Student: Which surface of the target does this nanobody cover?

Tutor: A patch of strands and loops, mixing hydrophobic and acidic side chains, on a PEP-CTERM sorting domain-containing protein from Sphaerotilaceae. All structures and effects on binding here are computed predictions, not measurements.

Student: The target is: MKHRHLLAAGLLSLAGLTSAQAAVVNLAANGNWNDFLVGELLAVDGGLGWIDNSGEALSFSFTVAAGTVGRLTVVDAGFAGDVFSVVAKGVGLGNTSAVAVQGYAAAPDAGTDFDLALTTPAFSRGIYAFQAGTYSVSGLLVQSVLDDFGPLNSTVGALKLEVSAVPEPATVTLLLAGLGLAGAARRRRTQ

The starting binder, numbered sequentially rather than by an antibody scheme, is: QVQLVESGGGLVQPGGSLRLSCAASGFAFGIYDMNWVRQPPGKGLEWVSGISGFDGTTTYADSVEGRFTIIRDNDKKMVYLQMTSLKTEDTAVYYCARYVSYRSEGTLGHEGQGTQVTVSS

Modelled complex:
């Protein structure tokens, strides 16, 4: 009971002075992990969205260059058993992979080793494809590992962006030339 | 890898003081409460003190209130226990821990090897 009473008192002291400002991290297409937290009691808004170390709502911005495709990998870490919903430009991309609900005393614990988390099936992950464009990505905890009182509502995760070239349509041209389909396809560039 | 490493224990006379340290690594330190628990000789673990990851609010067992002070430094990922007015009944192995459930005489957990405190008259 002692910890729960103290947390309630602390929340009242913060309410009056902060203009909420979302933190934005530019996410380089370099395959390096960028972490985020969830912490219901740390979050300035008291919610389950991704936050930075100060409790401010956190989103990740990035650009996928013309002629490339982006692959975003999101992974849960800390105690296994958490699941995130992932949103880009206000559109839900779906949840990270389904995993069993865990009690934290028995849950596997990757800490901040995101590579270990990604290779361990108990940790939730999502892989999302992005066409060329500019995006803002955020997330929300939708399943939590449990403590003795219910959902822990505290975890760490990370995401990384990788890009690859889009194949040119030369393959389509070769298929058309090889099959003699120049006159048949779609008022086509048979000329 | 997740690690908690306690240090600063030793032999001290009754009425003396010690400061214990706990160095944390491998996890997101700031989102967890941190606690000290202790194991007296031949006894189970007992909770000593806690400090909130959210606002730094502190709590203490009745037996140590007014004598012990828990402190955290999120930038250095450290937890400390400043102990004063030590008594022979404070003799124990002291551990820091992230997760502690205190609803009854249930099982407490610890993650480090601990540090021995011996108060000898």
């Amino acid at each position: 009971m002692k910890h729960r009473h103290l947390l309630a008192a602390g929340l009242l002291s913060l309410a009056g002075l902060t203009s909420a400002q979302a933190a934005v991290v530019n996410l380089a297409a370099n395959g390096n992990w960028n972490d985020f937290l969830v912490g219901e009691l740390l979050a300035v808004d008291g919610g389950l969205g991704w936050i930075d170390n100060s409790g401010e709502a956190l989103s990740f911005s990035f650009t996928v260059a013309a002629g490339t495709v982006g692959r975003l990998t999101v992974v849960d870490a800390g105690f296994a058993g958490d699941v995130f919903s992932v949103v880009a430009k206000g559109v839900g991309l779906g949840n990270t992979s389904a995993v069993a609900v865990q009690g934290y005393a028995a849950a596997p614990d990757a800490g901040t080793d995101f590579d270990l988390a990604l290779t361990t099936p108990a940790f939730s992950r999502g892989i999302y494809a992005f066409q060329a464009g500019t995006y803002s990505v955020s997330g929300l905890l939708v399943q939590s590992v449990l403590d003795d009182f219910g959902p822990l509502n505290s975890t760490v995760g990370a995401l990384k962006l990788e890009v690859s070239a889009v194949p040119e349509p030369a393959t389509v041209t070769l298929l058309l030339a090889g099959l003699g389909l120049a006159g048949a396809a779609r008022r086509r560039r048979t000329q | 890898q997740v690690q908690l490493v306690e240090s600063g224990g030793g032999l001290v006379q009754p009425g003396g003081s010690l400061r214990l340290s706990c160095a944390a690594s491998g996890f997101a330190f700031g989102i967890y409460d941190m606690n000290w628990v202790r194991q007296p000789p031949g006894k189970g673990l007992e909770w000593v003190s806690g400090i909130s990851g959210f606002d730094g609010t502190t709590t203490y067992a009745d037996s140590v209130e007014g004598r012990f002070t828990i402190i955290r430094d999120n930038d250095k990922k450290m937890v400390y226990l400043q102990m004063t007015s030590l008594k022979t009944e404070d003799t124990a192995v002291y551990y820091c821990a992230r997760y502690v459930s205190y609803r009854s005489e249930g099982t407490l957990g610890h993650e480090g090897q601990g540090t021995q405190v011996t108060v000898s008259s």

In the first trial, binder Y32 rests against target F79. Does Y32P improve binding?

Tutor: No, it is a predicted regression, with no reliable pose. Proline removes the aromatic ring and constrains the backbone, and either could hurt. The start remains the incumbent, the best design so far, on which each trial builds.

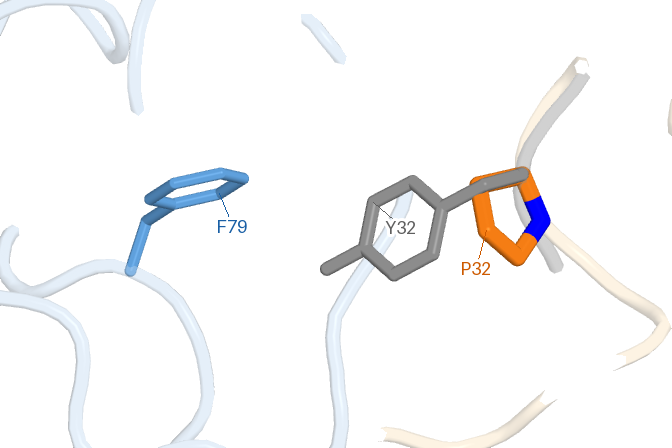
Y32P on the earlier pose beside target F79, with the old side chain gray, the new orange and target residues blue. Here and below, any dashes link polar atoms that lie close in one sampled model; the text follows the consensus of the predictions, so the two can differ.

Student: Binder F27 grazes target G111 and T112, while binder T58 has no steady contact. After F27T+T58F, how well does it bind?

Tutor: Less well, by prediction. The pose is uncertain, and neither substitution can be blamed individually.

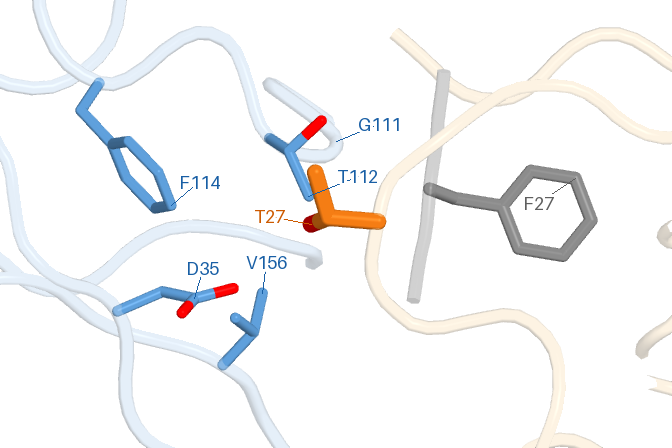
F27T on the earlier pose, near target G111, T112 and V156.

Student: Binder D55 has no lasting partner on the target. Does D55F reduce binding?

Tutor: Yes, predicted binding drops. No dependable pose emerges, and the contacts don't explain the loss.

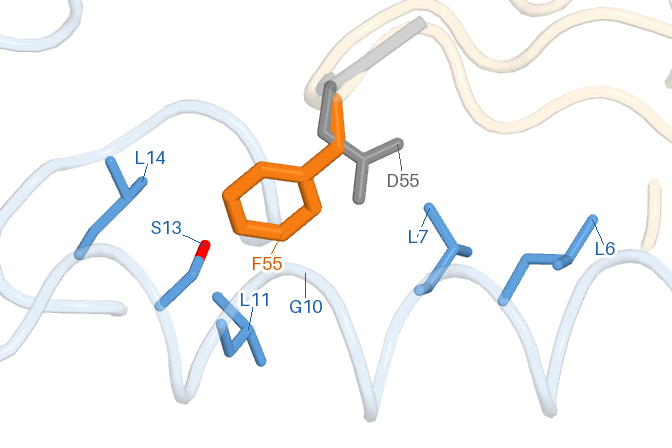
D55F on the earlier pose, near target L7, L11 and L14.

Student: Binder G26 hydrogen-bonds to target T112, backbone to backbone, and binder S101 bonds to target D148. Keep or cut G26H+S101K?

Tutor: Indifferent; computed binding is about flat, so the incumbent stays. The pose is too uncertain to say whether either bond survives.

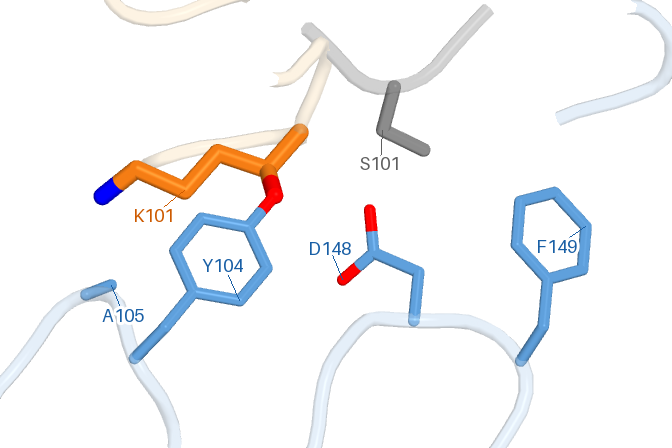
S101K with target Y104, D148 and F149.

Student: G26L+Y32V alters the residues meeting target T112 and F79. Is the interaction likely to be reinforced?

Tutor: No, it is predicted to weaken, and the binder can't be placed reliably. Losing glycine's flexibility or tyrosine's ring might be responsible.

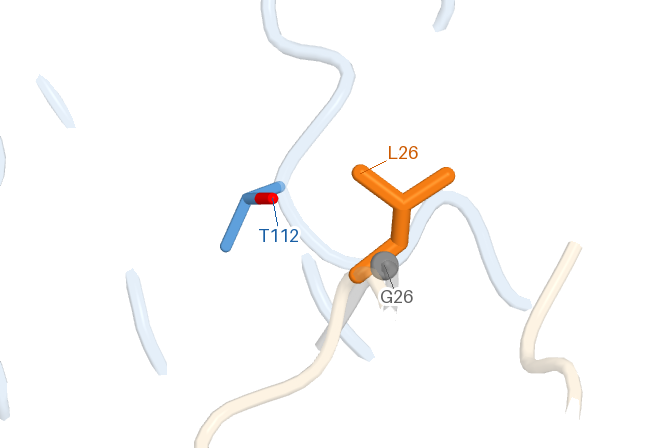
G26L on the earlier pose, beside target T112.

Student: Binder V100 only brushes target Y104. Is V100P an improvement?

Tutor: Yes, a predicted improvement, and it becomes the incumbent. The binder shifts, and its P100 nestles against target F79, Y104 and L152, while binder Y99 leaves F79. Proline's compact ring probably suits those aromatic faces and may steady the loop.

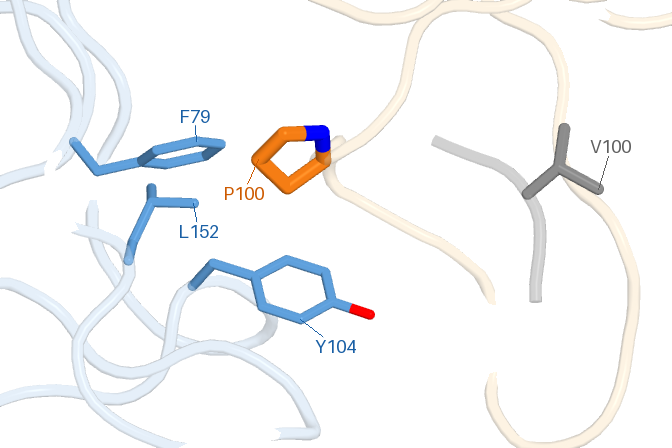
V100P with target F79, Y104 and L152, the old binder overlaid on the new pose.

Student: Binder S101 now lightly touches target F79 and Y104. How well does S101F bind?

Tutor: Far less well, the prediction says, with no trustworthy pose. Perhaps a bulky ring crowds the packing of neighboring binder P100.

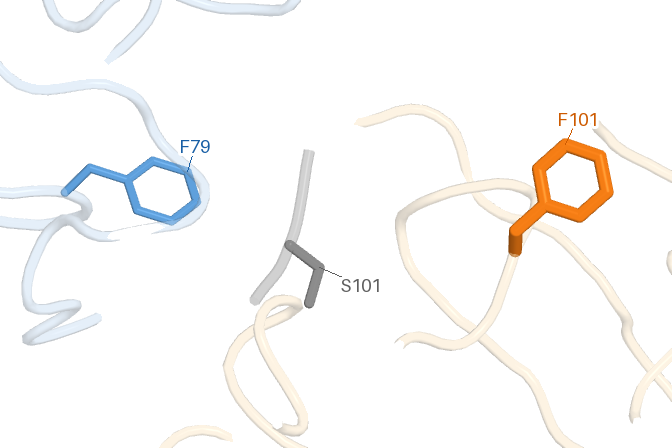
S101F on the earlier pose, beside target F79.

Student: Binder Y32 still meets target F79, and binder Y102 has no steady contact. Does Y32R+Y102G reduce binding?

Tutor: Yes, modelled binding falls sharply, and the pose is unresolved. Charge beside F79 or a loop loosened by glycine could each contribute.

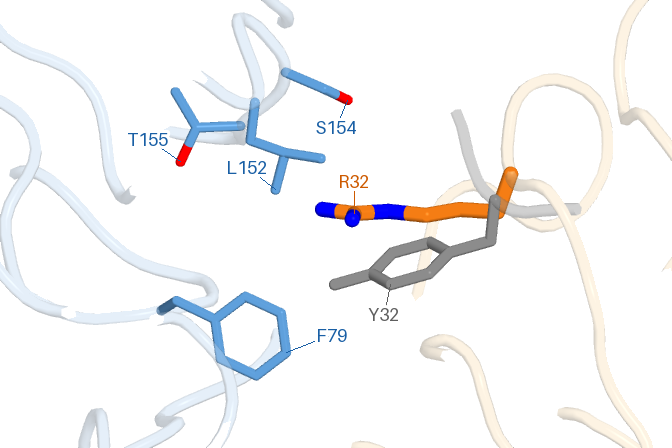
Y32R with target F79, L152, S154 and T155.

Student: Binder Y99 skims target D147, D148 and F149, while binder P100 sits against target F79, Y104 and L152. Your call on Y99K+P100F?

Tutor: Cut; predicted binding is much worse, without a credible pose. Phenylalanine may not fit where proline does, though the lysine could also be at fault.

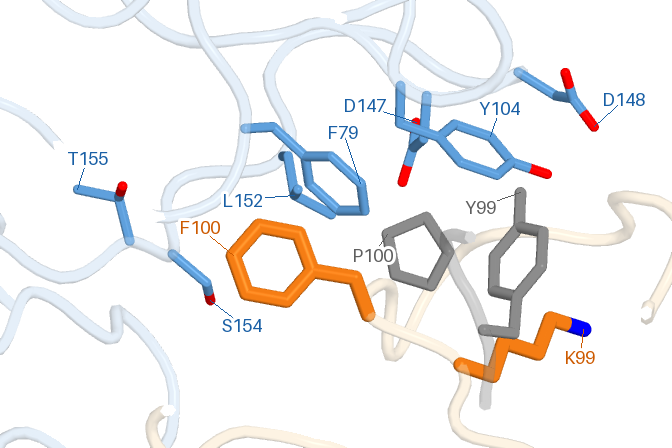
Y99K+P100F with target F79, Y104, D147 and L152.

Student: Is Y32F, at the contact with target F79, likely to reinforce the interaction?

Tutor: No, it is expected to undermine it badly, leaving no settled pose. Only a hydroxyl is removed, and the contacts don't explain so large a loss in this incumbent.

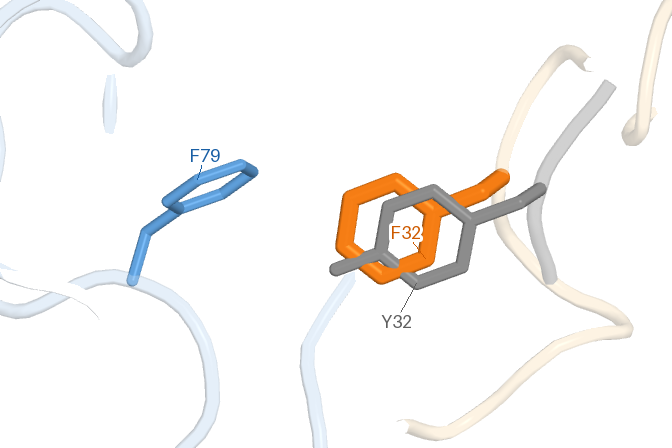
Y32F beside target F79.

Student: Binder I31 lies against target L37 and T155. Does I31V improve binding?

Tutor: No, it is a computed regression. The pose moves, and valine keeps L37 but loses T155. Isoleucine's extra carbon probably helps it reach both.

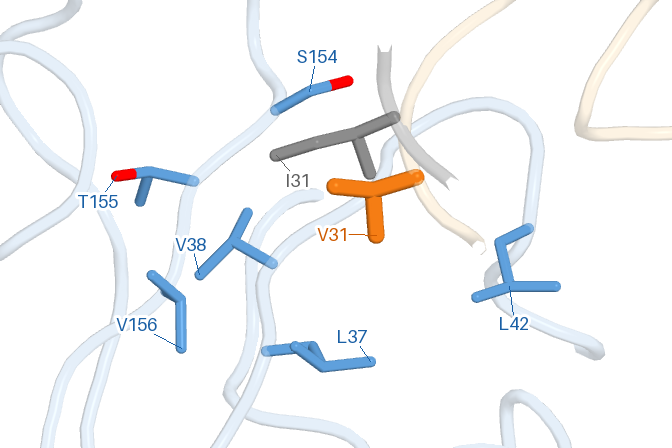
I31V with target L37, S154 and T155.

Student: F27Q+P100L replaces a glancing contact with target G111 and T112, and the proline against target F79, Y104 and L152. How well does it bind?

Tutor: Much less well, as modelled, with no clear placement. Both variants lacking P100 in this background fare badly, suggesting its shape matters, but each carries a second substitution.

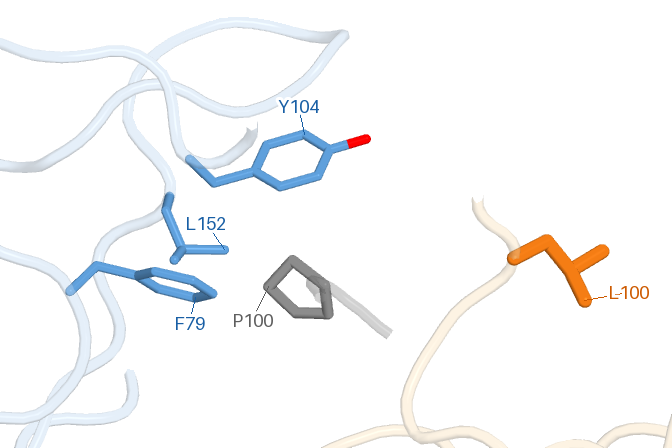
P100L on the earlier pose, with target F79, Y104 and L152.

Student: Binder Y32 contacts target F79, and binder E105 has no stable partner. Does Y32F+E105R reduce binding?

Tutor: No, predicted binding increases, and both substitutions join the incumbent. The pose shifts, with binder F32 against F79 and binder R105 making no steady contact. Since Y32F alone does badly, E105R makes the difference here, though it isn't tested by itself. Swapping negative charge for positive may suit this acidic target at a distance.

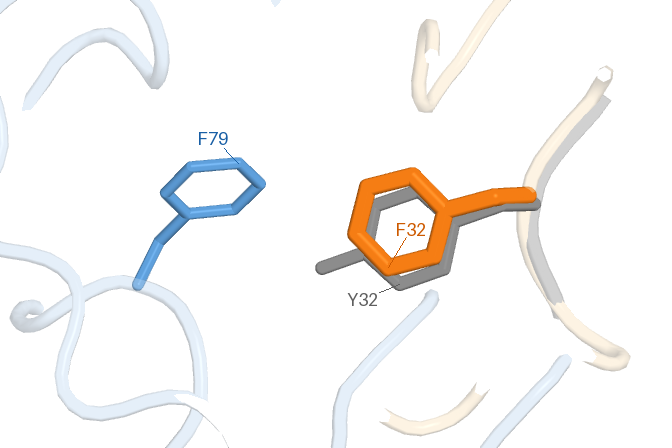
Y32F next to target F79.

Student: Binder R103 forms a salt bridge with target D147 and leans on target F149. Keep or cut R103T?

Tutor: Cut; computed binding worsens. The binder moves, and threonine holds neither contact, presumably lacking both the charge and the reach.

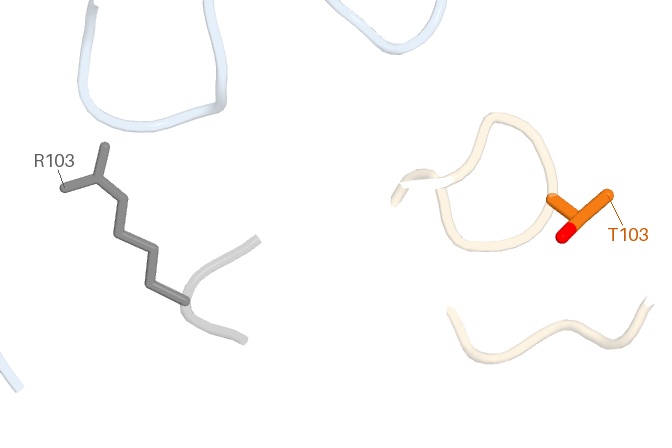
R103T, the old binder overlaid on the new pose, with no target residue close enough to draw.

Student: Binder G30 makes no consistent contact. Is G30M likely to reinforce the interaction?

Tutor: Yes, reinforcement is predicted, and this becomes the incumbent. Methionine reaches target L37, L42 and N53. Its flexible, nonpolar chain probably covers leucine surface that glycine leaves bare.

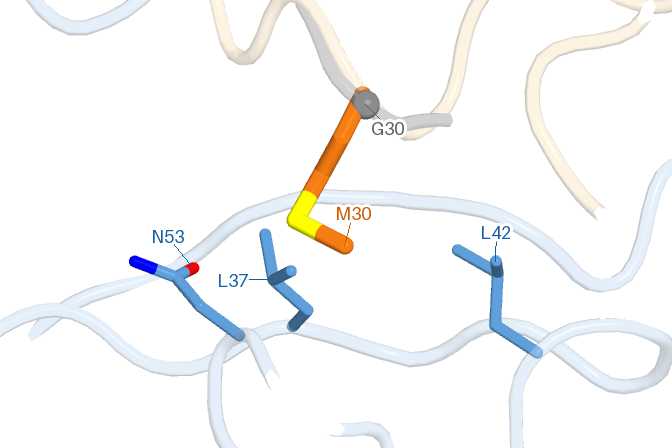
G30M with target L37, L42 and N53.

Student: The backbone of binder G26 now makes two hydrogen bonds to target T112. Is G26L alone an improvement?

Tutor: No, a modelled regression. Only the backbone-to-backbone bond remains. Glycine may allow a geometry that makes the second bond easier.

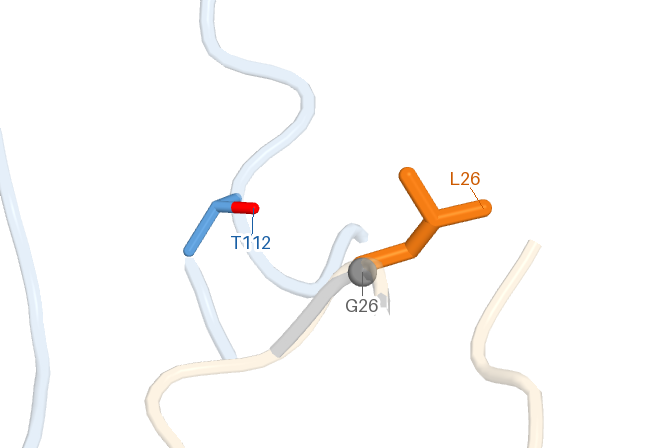
G26L beside target T112.

Student: Binder F32 presses against target F79. How well does F32R bind?

Tutor: Far less well, by prediction, and no firm pose appears. A charged side chain is probably a poor replacement for ring-against-ring packing, consistent with the losses in every nonaromatic variant here.

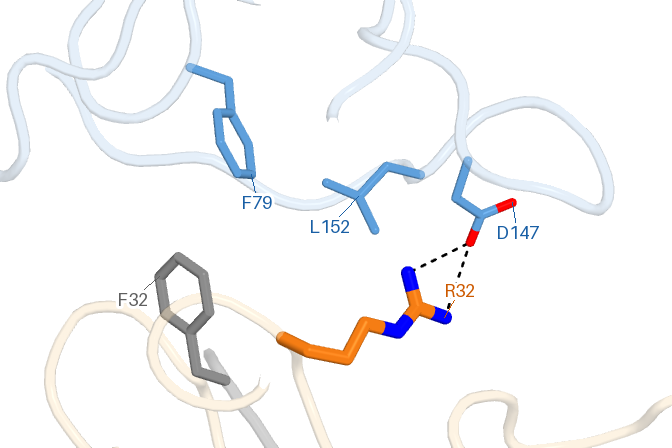
F32R with target F79, D147 and L152.

Student: Binder M30 covers target L37, L42 and N53. Does M30D reduce binding?

Tutor: Yes, predicted binding falls greatly. Aspartate merely grazes N53, the pose shifts, and binder S104 loses its contact with target Y104. A short, charged side chain seems ill suited to the two leucines.

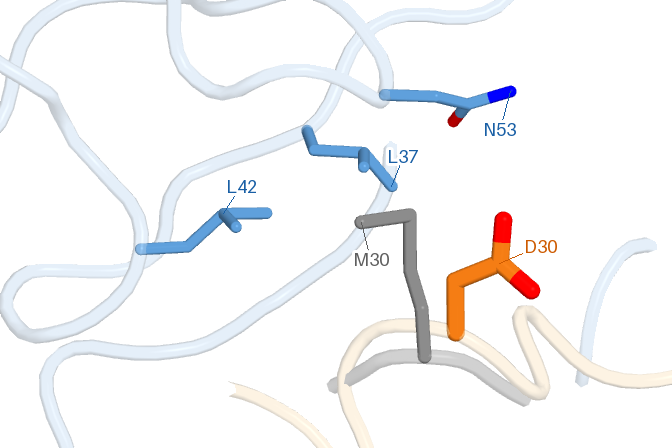
M30D with target L37, L42 and N53.

Student: Which design is best overall?

Tutor: The one carrying G30M+Y32F+V100P+E105R, predicted to bind far better than the start, with a confidently modelled interface: QVQLVESGGGLVQPGGSLRLSCAASGFAFMIFDMNWVRQPPGKGLEWVSGISGFDGTTTYADSVEGRFTIIRDNDKKMVYLQMTSLKTEDTAVYYCARYPSYRSRGTLGHEGQGTQVTVSS

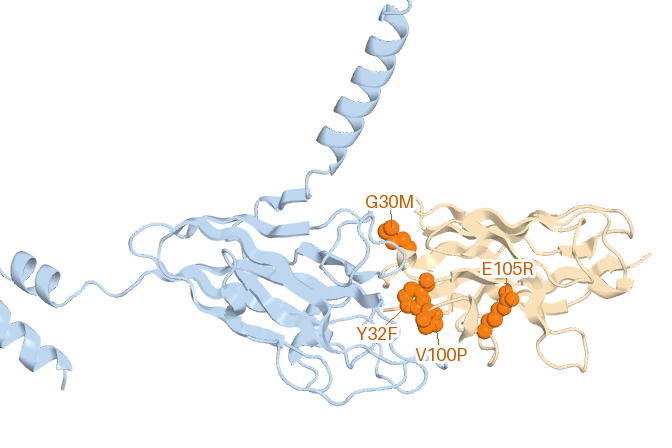
The final complex, target pale blue and binder pale orange, with side chains that differ from the start as orange spheres.

Student: So what does this target want from a binder?

Tutor: The predictions favor well-fitted nonpolar side chains on two patches. On one, binder M30 and I31 share target L37, with binder F54 on target L41 and L42 and binder A28 on target V156. On the other, binder P100 meets target F79, Y104 and L152, while an aromatic residue at binder position 32 also meets F79. Phenylalanine there is favored only alongside E105R.

Around these, they favor binder R98 and R103 pairing with target D109 and D147, and binder G26 bonding to target T112, though A28, F54 and R98 are never varied. In the binder, they disfavor aspartate at 30, nonaromatic residues at 32, shorter side chains at 31 and 103, leucine at 26, phenylalanine at 55 or 101, and probably bulky replacements for P100.